Biochemist: The target is a rhodanese domain-containing protein from an Alphaproteobacteria bacterium.

Its sequence is: MKFIKPKDLTEKSFILDVREEDEHKEESLEYNHILKPLKTLEPEIFIKEHKLSGDETINIICSSGGRASEAAQMFEKHGYDNVAVVIGGMIEADYEGVPIVRN

The starting nanobody is: DVQLVESGGGLVQAGGSLGLSCAASGTLYNVLLMGWYRQAPGKQREMVATSLRPDALDYADSAKGRFTISRDNAKNTVYLQMNSLKPEDTAVYYCNYLDEDENGEFIEYWGQGTQVTVSS

Folding the sequences together gives this model.
């Protein structure tokens, strides 16, 4: 798996948020992203639903990085290696000034 | 040539407590993440707890309310206090560090693991 700093995400990045729905409701990235809580994530289904060919980097974010690392392992185990864990998750994204929506 | 060494594992009765620690040898530049993972036989390694900064913590649902991660940046040491242990907590526990070196490159280090066995 690869790693990416939050500040290197862009509006063109393909972003998967693996936090729970209540966490996402409180704050989320302004950039387009897909919410799929880790417990409901099925990599084979996700890859098919989003027509991912392996050329697209899946940038995986959670609160601080641990759940994102688990999700990255799940994708790699199912043959999708082009994954990047967002270092420090939403906490570091806020710290680095990445645009965030708060409710 | 960084090496991580876990300590504190062992055999404990259900309901008991264990404290794990992880020490690093060698030169680390900027340890962004410190974490604990575990692997039970026949299962995938799973996250238990991570610490980005002392105030930026994340826990697996199975660990919330029972386990506490803490870190000492001066010693590059991470700790896991495990309370109210259950037989399903039986696993090899690994520490993991993510270091950003002087060139801005990310380097992941893993310990060799310490066995935790919880008997009923």
């Amino acid at each position: 798996m690869k790693f990416i700093k939050p500040k290197d995400l862009t509006e063109k990045s393909f972003i998967l948020d693996v936090r729970e729905e209540d966490e996402h409701k409180e704050e989320s990235l302004e950039y387009n992203h897909i919410l799929k809580p880790l417990k409901t994530l099925e990599p084979e289904i996700f890859i098919k639903e989003h027509k991912l060919s392996g050329d697209e980097t899946i940038n995986i974010i959670c609160s601080s990085g641990g759940r994102a690392s688990e999700a990255a392992q799940m994708f790699e185990k199912h043959g999708y290696d082009n994954v990047a864990v967002v270092i420090g998750g939403m906490i570091e994204a806020d710290y680095e000034g990445v645009p965030i929506v708060r409710n | 040539d960084v090496q991580l060494v876990e300590s504190g594992g062992g055999l404990v009765q259900a309901g008991g407590s264990l404290g794990l620690s992880c020490a690093a040898s060698g030169t680390l530049y900027n340890v962004l993440l410190m974490g604990w993972y575990r692997q039970a036989p026949g299962k995938q390694r799973e996250m238990v707890a991570t610490s980005l900064r002392p105030d930026a913590l994340d826990y697996a649902d199975s660990a919330k309310g029972r386990f506490t991660i803490s870190r000492d940046n001066a010693k590059n040491t991470v700790y896991l206090q495990m309370n109210s242990l259950k037989p399903e907590d039986t696993a090899v526990y690994y520490c993991n560090y993510l270091d950003e070196d002087e060139n801005g490159e990310f380097i992941e280090y893993w310990g060799q693991g310490t066995q935790v066995t919880v008997s009923s």

Structural biologist: Every structure and binding effect here is computed, not measured.

Biochemist: Numbering sequentially along each chain, what does Leu98→Ile in the binder's CDR3 do?

Structural biologist: It ranks better and becomes the baseline. Both side chains rest against the target's Phe3 and Ile87, a hydrophobic patch suited to either, so the contacts don't explain the gain.

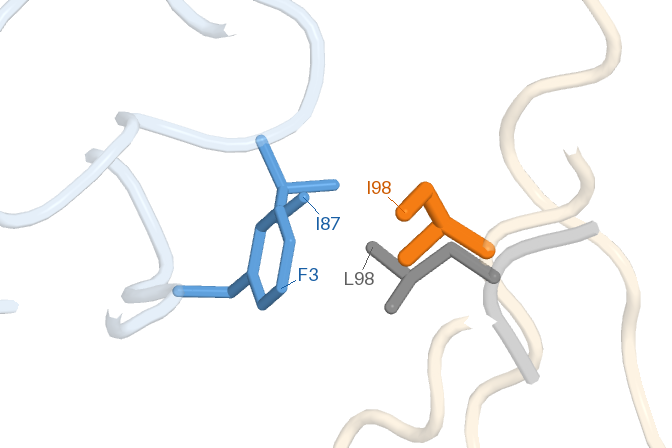
Leu98→Ile beside target Phe3 and Ile87, with the old side chain gray, the new one orange and target residues blue. Dashes in these pictures mark polar contacts in a single prediction; a bond that most other predictions lack is treated as absent in the text.

Biochemist: What about Glu108→Ile, also in CDR3?

Structural biologist: That is a large predicted loss, so we discard it. Glutamate lies against the target's Phe3. Isoleucine might seem a natural partner for that ring, but the variant cannot be placed reliably, leaving its contacts unknown.

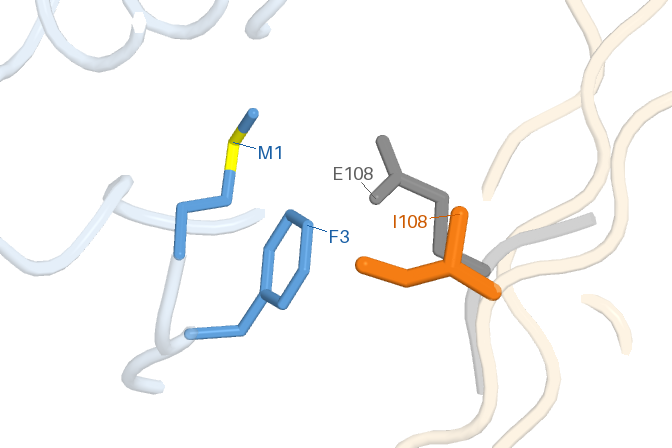
Glu108→Ile with target Met1 and Phe3.

Biochemist: And Leu52→Ile/Ile98→Tyr, in CDR2 and CDR3?

Structural biologist: The pair ranks far worse and is dropped. Binder residue 52 keeps target Gly88 and Ile91 and adds Glu92, Tyr98 still meets target Phe3 and Ile87, and binder Arg53 reaches target Tyr95. Tyrosine may be too bulky here, but this step cannot separate the substitutions.

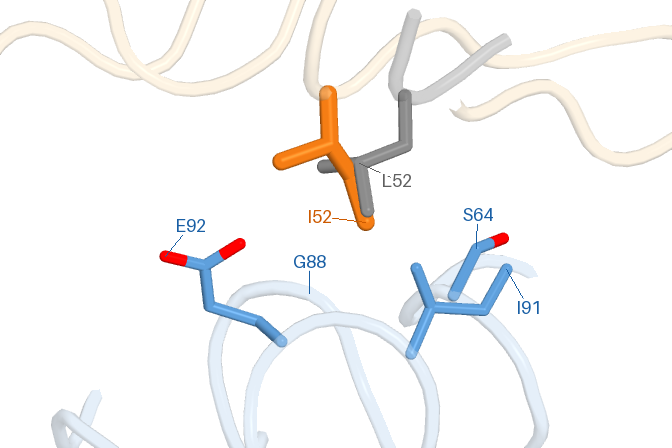
Leu52→Ile among target Ser64, Gly88, Ile91 and Glu92.

Biochemist: How does Asp58→Ser in CDR2 fare?

Structural biologist: It is predicted to bind far worse, so aspartate stays. Asp58 forms a salt bridge with target Arg67, despite lying near the like-charged target Glu23. Serine only grazes target Ser64, and the pose shifts, costing binder Met47 and Thr50 their hydrogen bonds to target Glu70 and Ser64. The carboxylate probably helps position the binder.

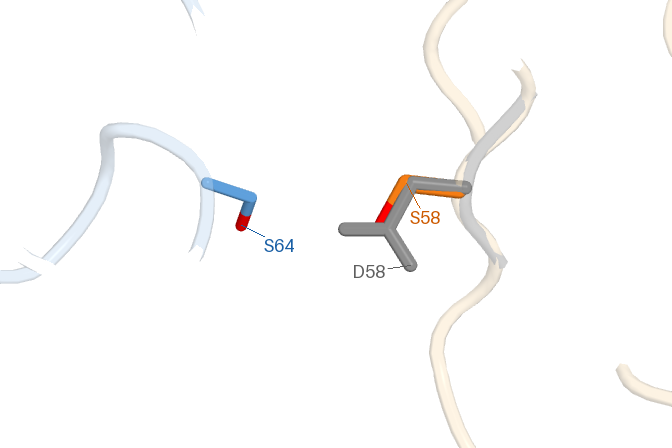
Asp58→Ser near target Ser64, with the old binder laid onto the new pose.

Biochemist: What comes of Leu52→Val/Glu108→Gln?

Structural biologist: A predicted gain, and both join the baseline. The smaller Val52 retains target Gly88 and Ile91 and adds Glu92, while Gln108 stays against target Phe3 without the charge. Binder Asp58 picks up target Ser63, though binder Ile98 loses target Ile87. Neither substitution can take the credit alone.

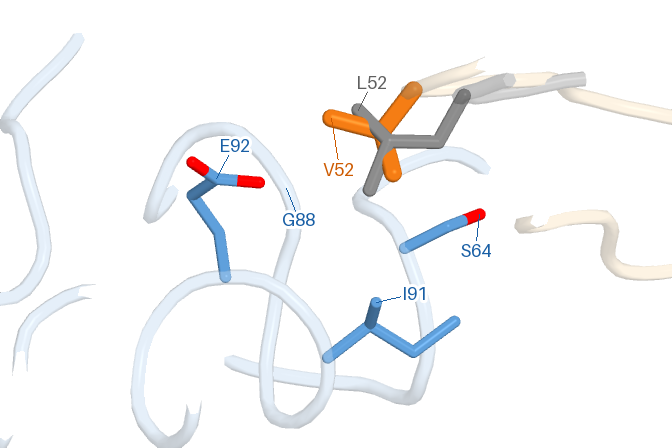
Leu52→Val among target Ser64, Gly88, Ile91 and Glu92.

Biochemist: And Phe106→Ser in CDR3?

Structural biologist: It underperforms in silico and is set aside. The ring spans the target's Phe3, Lys5 and Ile87, whereas serine reaches only Phe3. Lost hydrophobic coverage probably outweighs the new contacts that binder Gln44 and Met47 make with target Glu70.

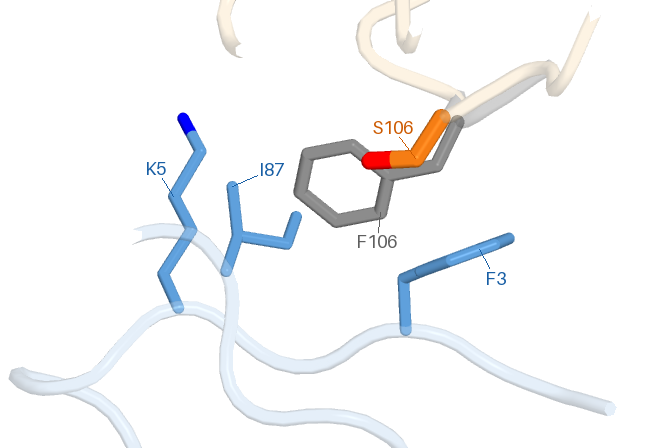
Phe106→Ser facing target Phe3, Lys5 and Ile87.

Biochemist: What does Leu33→Tyr do in CDR1?

Structural biologist: It is inferior by the score, so leucine remains. Either residue sits against target Gly65, and the larger ring finds no new partner. Elsewhere, binder Asp58 gains a hydrogen bond to target Ser64, while binder Met47 and Ala56 lose target Arg67 and Ile91. Accommodating tyrosine may disturb that packing.

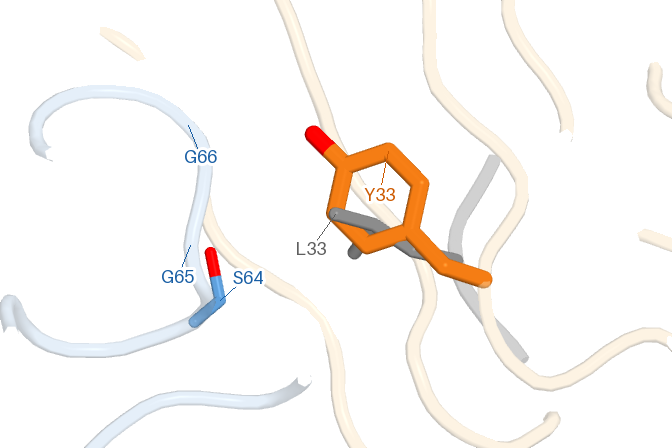
Leu33→Tyr beside target Ser64, Gly65 and Gly66.

Biochemist: How about Arg53→Glu in CDR2?

Structural biologist: The predicted loss is large, and we keep arginine. It forms a salt bridge with Glu92 on a target helix, which glutamate hardly contacts. Replacing an attractive charge pair with like charges is the likely cause.

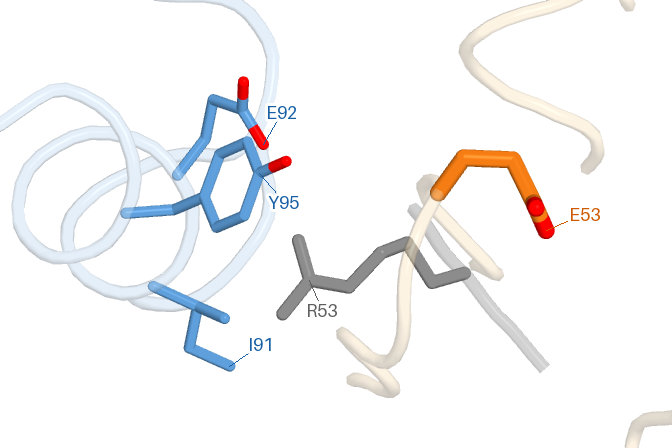
Arg53→Glu near target Ile91, Glu92 and Tyr95.

Biochemist: And Val52→Ile?

Structural biologist: It ranks about the same, so the baseline keeps valine. Isoleucine holds target Gly88 and Glu92 but gives up Ile91. This tolerance points toward Tyr98 as the problem in the earlier pair, although the background differs.

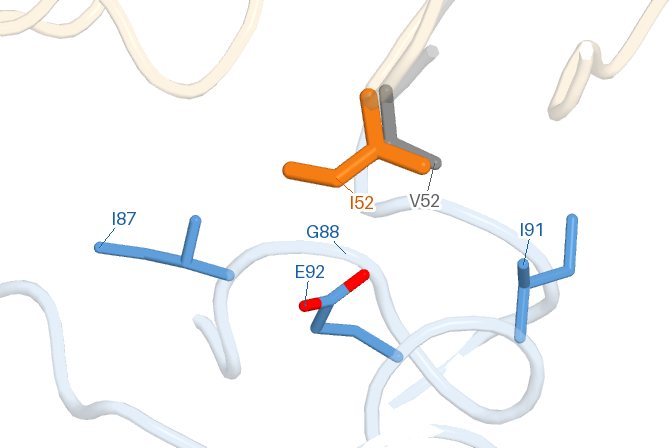
Val52→Ile among target Ile87, Gly88, Ile91 and Glu92.

Biochemist: What happens with Ala56→Leu in CDR2?

Structural biologist: It underperforms heavily in silico and is dropped. Alanine touches target Ile91, and leucine extends to Tyr95 as well. But binder Leu33 and Met47 lose target Gly65 and Arg67. The extra bulk may change how the binder sits, so an added local contact need not help overall.

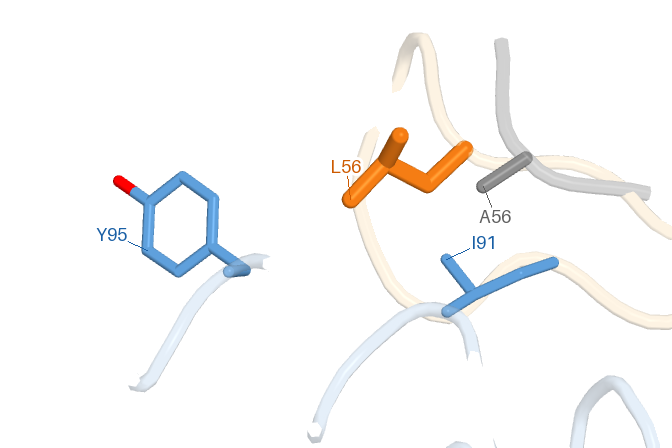
Ala56→Leu beside target Ile91 and Tyr95.

Biochemist: What about Asp58→His?

Structural biologist: It ranks far worse, so Asp58 stays. Histidine leans on target Ser64 and Ile91, giving up aspartate's contact with Ser63 and salt bridge to Arg67. Binder Met47 also loses its backbone hydrogen bond to target Glu70. Since both a smaller and a larger replacement do poorly, the carboxylate itself seems to matter.

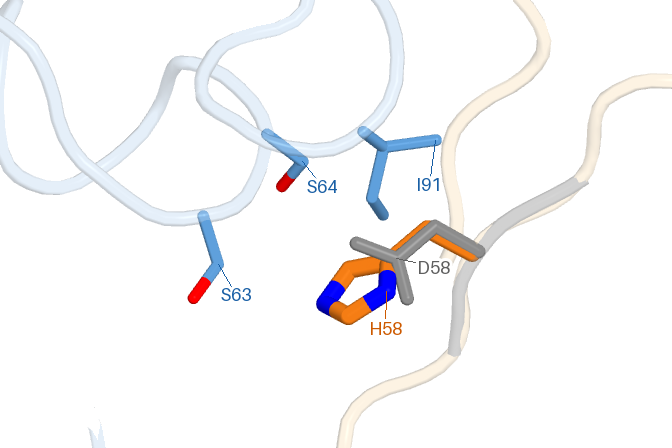
Asp58→His near target Ser63, Ser64 and Ile91, with the old binder laid onto the new pose.

Biochemist: And Arg53→Phe?

Structural biologist: That variant is predicted to bind far worse and is discarded. Phenylalanine cannot reproduce the salt bridge to target Glu92, and the modelled complex is too uncertain to show what it does instead. Together with the glutamate result, this suggests a need for positive charge here.

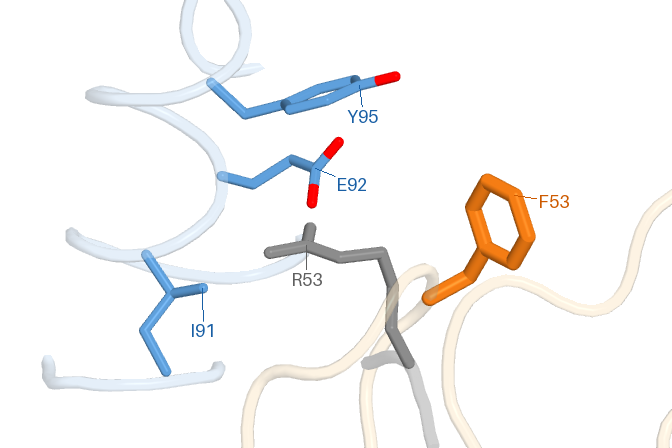
Arg53→Phe near target Ile91, Glu92 and Tyr95, with the variant laid onto the earlier design's pose.

Biochemist: How does Gln108→Gly do?

Structural biologist: By the score it is far inferior, so glutamine remains. Gln108 lies against target Phe3, while glycine makes no consistent contact and may loosen the loop. Isoleucine also did poorly here, so the position may prefer a long side chain with a polar tip.

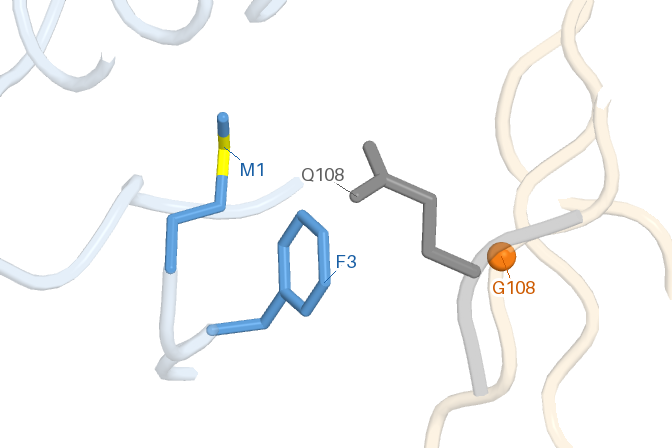
Gln108→Gly with target Met1 and Phe3.

Biochemist: What about Phe106→Tyr/Ile107→Val in CDR3?

Structural biologist: Predicted binding is essentially unchanged, and neither is carried forward. Tyrosine covers target Phe3, Lys5 and Ile87 as phenylalanine does, and binder residue 107 has no lasting target contact in either form. Binder Glu100 loses its salt bridge to target Lys5, with no evident net cost in this step.

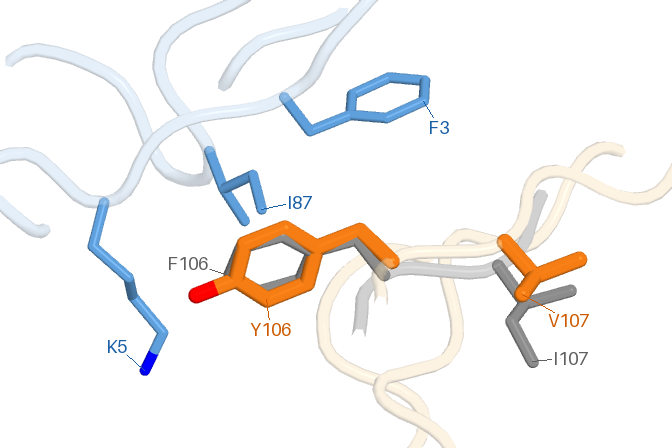
Phe106→Tyr/Ile107→Val with target Phe3, Lys5 and Ile87.

Biochemist: And Glu100→Lys, in the same loop?

Structural biologist: A predicted loss, so we keep glutamate. Its salt bridge to target Lys5 gives way to a glancing contact between lysines. Since the previous step shed that bridge without a net penalty, repulsion may matter as much as the missing attraction.

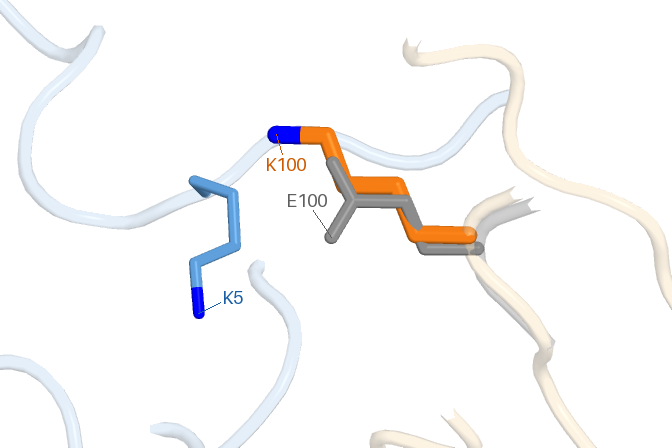
Glu100→Lys beside target Lys5.

Biochemist: What does Ile98→Leu do?

Structural biologist: It outperforms the baseline in silico and is adopted. By now Ile98 touches only target Phe3, and leucine reaches Ile87 too. Binder Leu33 moves from target Gly65 to Ile87, binder Val52 gains target Ser64, and binder Thr50 trades its hydrogen bond to that serine for simple packing. This reverses the first step, suggesting that the preferred shape depends on the substitutions made since.

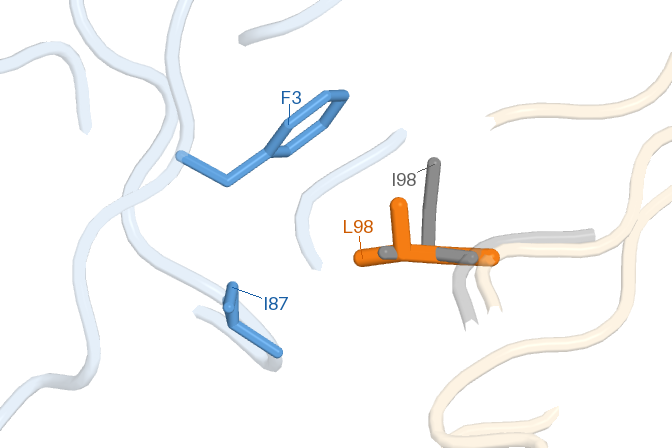
Ile98→Leu beside target Phe3 and Ile87.

Biochemist: And Thr50→Val in CDR2?

Structural biologist: It brings a large predicted gain and becomes the baseline. Both residues nestle against target Ser64, but valine has a methyl in place of threonine's hydroxyl. With that hydrogen bond already gone, valine plausibly avoids burying an unpaired polar group. The contacts alone don't explain the size of the gain.

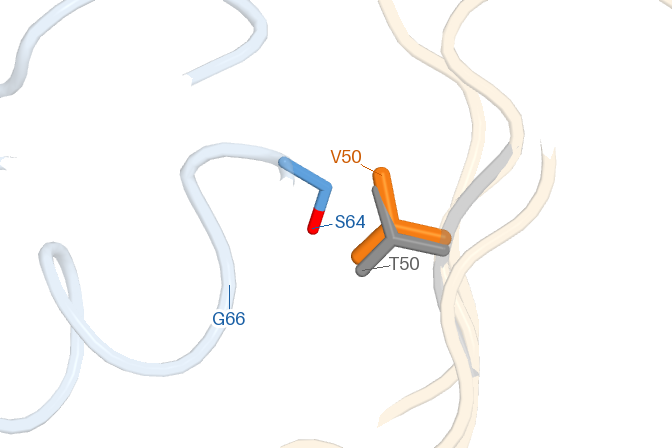
Thr50→Val near target Ser64 and Gly66.

Biochemist: Which design is best overall?

Structural biologist: The one carrying Thr50→Val/Leu52→Val/Glu108→Gln. It is predicted to bind far better than the start, and its interface is modelled with confidence.

Its sequence is: DVQLVESGGGLVQAGGSLGLSCAASGTLYNVLLMGWYRQAPGKQREMVAVSVRPDALDYADSAKGRFTISRDNAKNTVYLQMNSLKPEDTAVYYCNYLDEDENGEFIQYWGQGTQVTVSS

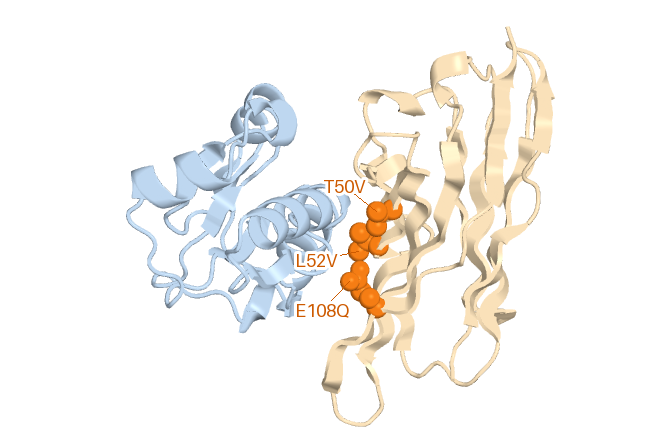
The whole final complex, with the target pale blue, the binder pale orange and side chains that differ from the start as orange spheres.

Biochemist: So what does this target want from a binder?

Structural biologist: The predictions favor hydrophobic cover over the target's Phe3 and Ile87. Binder Leu98 and an aromatic residue at 106 span both, supported by Leu32 and Leu33 on the Ile87 side and Gln108 on the Phe3 side. Around target Ser64 and Gly88, they favor compact nonpolar binder residues: valine at 50, and valine or isoleucine at 52.

They also favor matched charges, with binder Arg53 against target Glu92 and binder Glu100 against target Lys5. Binder Asp58 is preferred to both replacements tried, although in the final model it hydrogen-bonds to target Ser64 rather than pairing with Arg67. In the binder's framework, Tyr37 and Met47 meet target Gly66, Met47 hydrogen-bonds to target Glu70, and Asp61 pairs with target Lys39, but no step tests those positions.

The predictions disfavor reversing the binder's charges at 53 and 100, removing those at 53 and 58, adding bulk at 33, 56 and probably 98, shrinking 106 to serine, and putting glycine or isoleucine at 108. Close alternatives, such as leucine and isoleucine at 98, deserve another comparison once other positions change.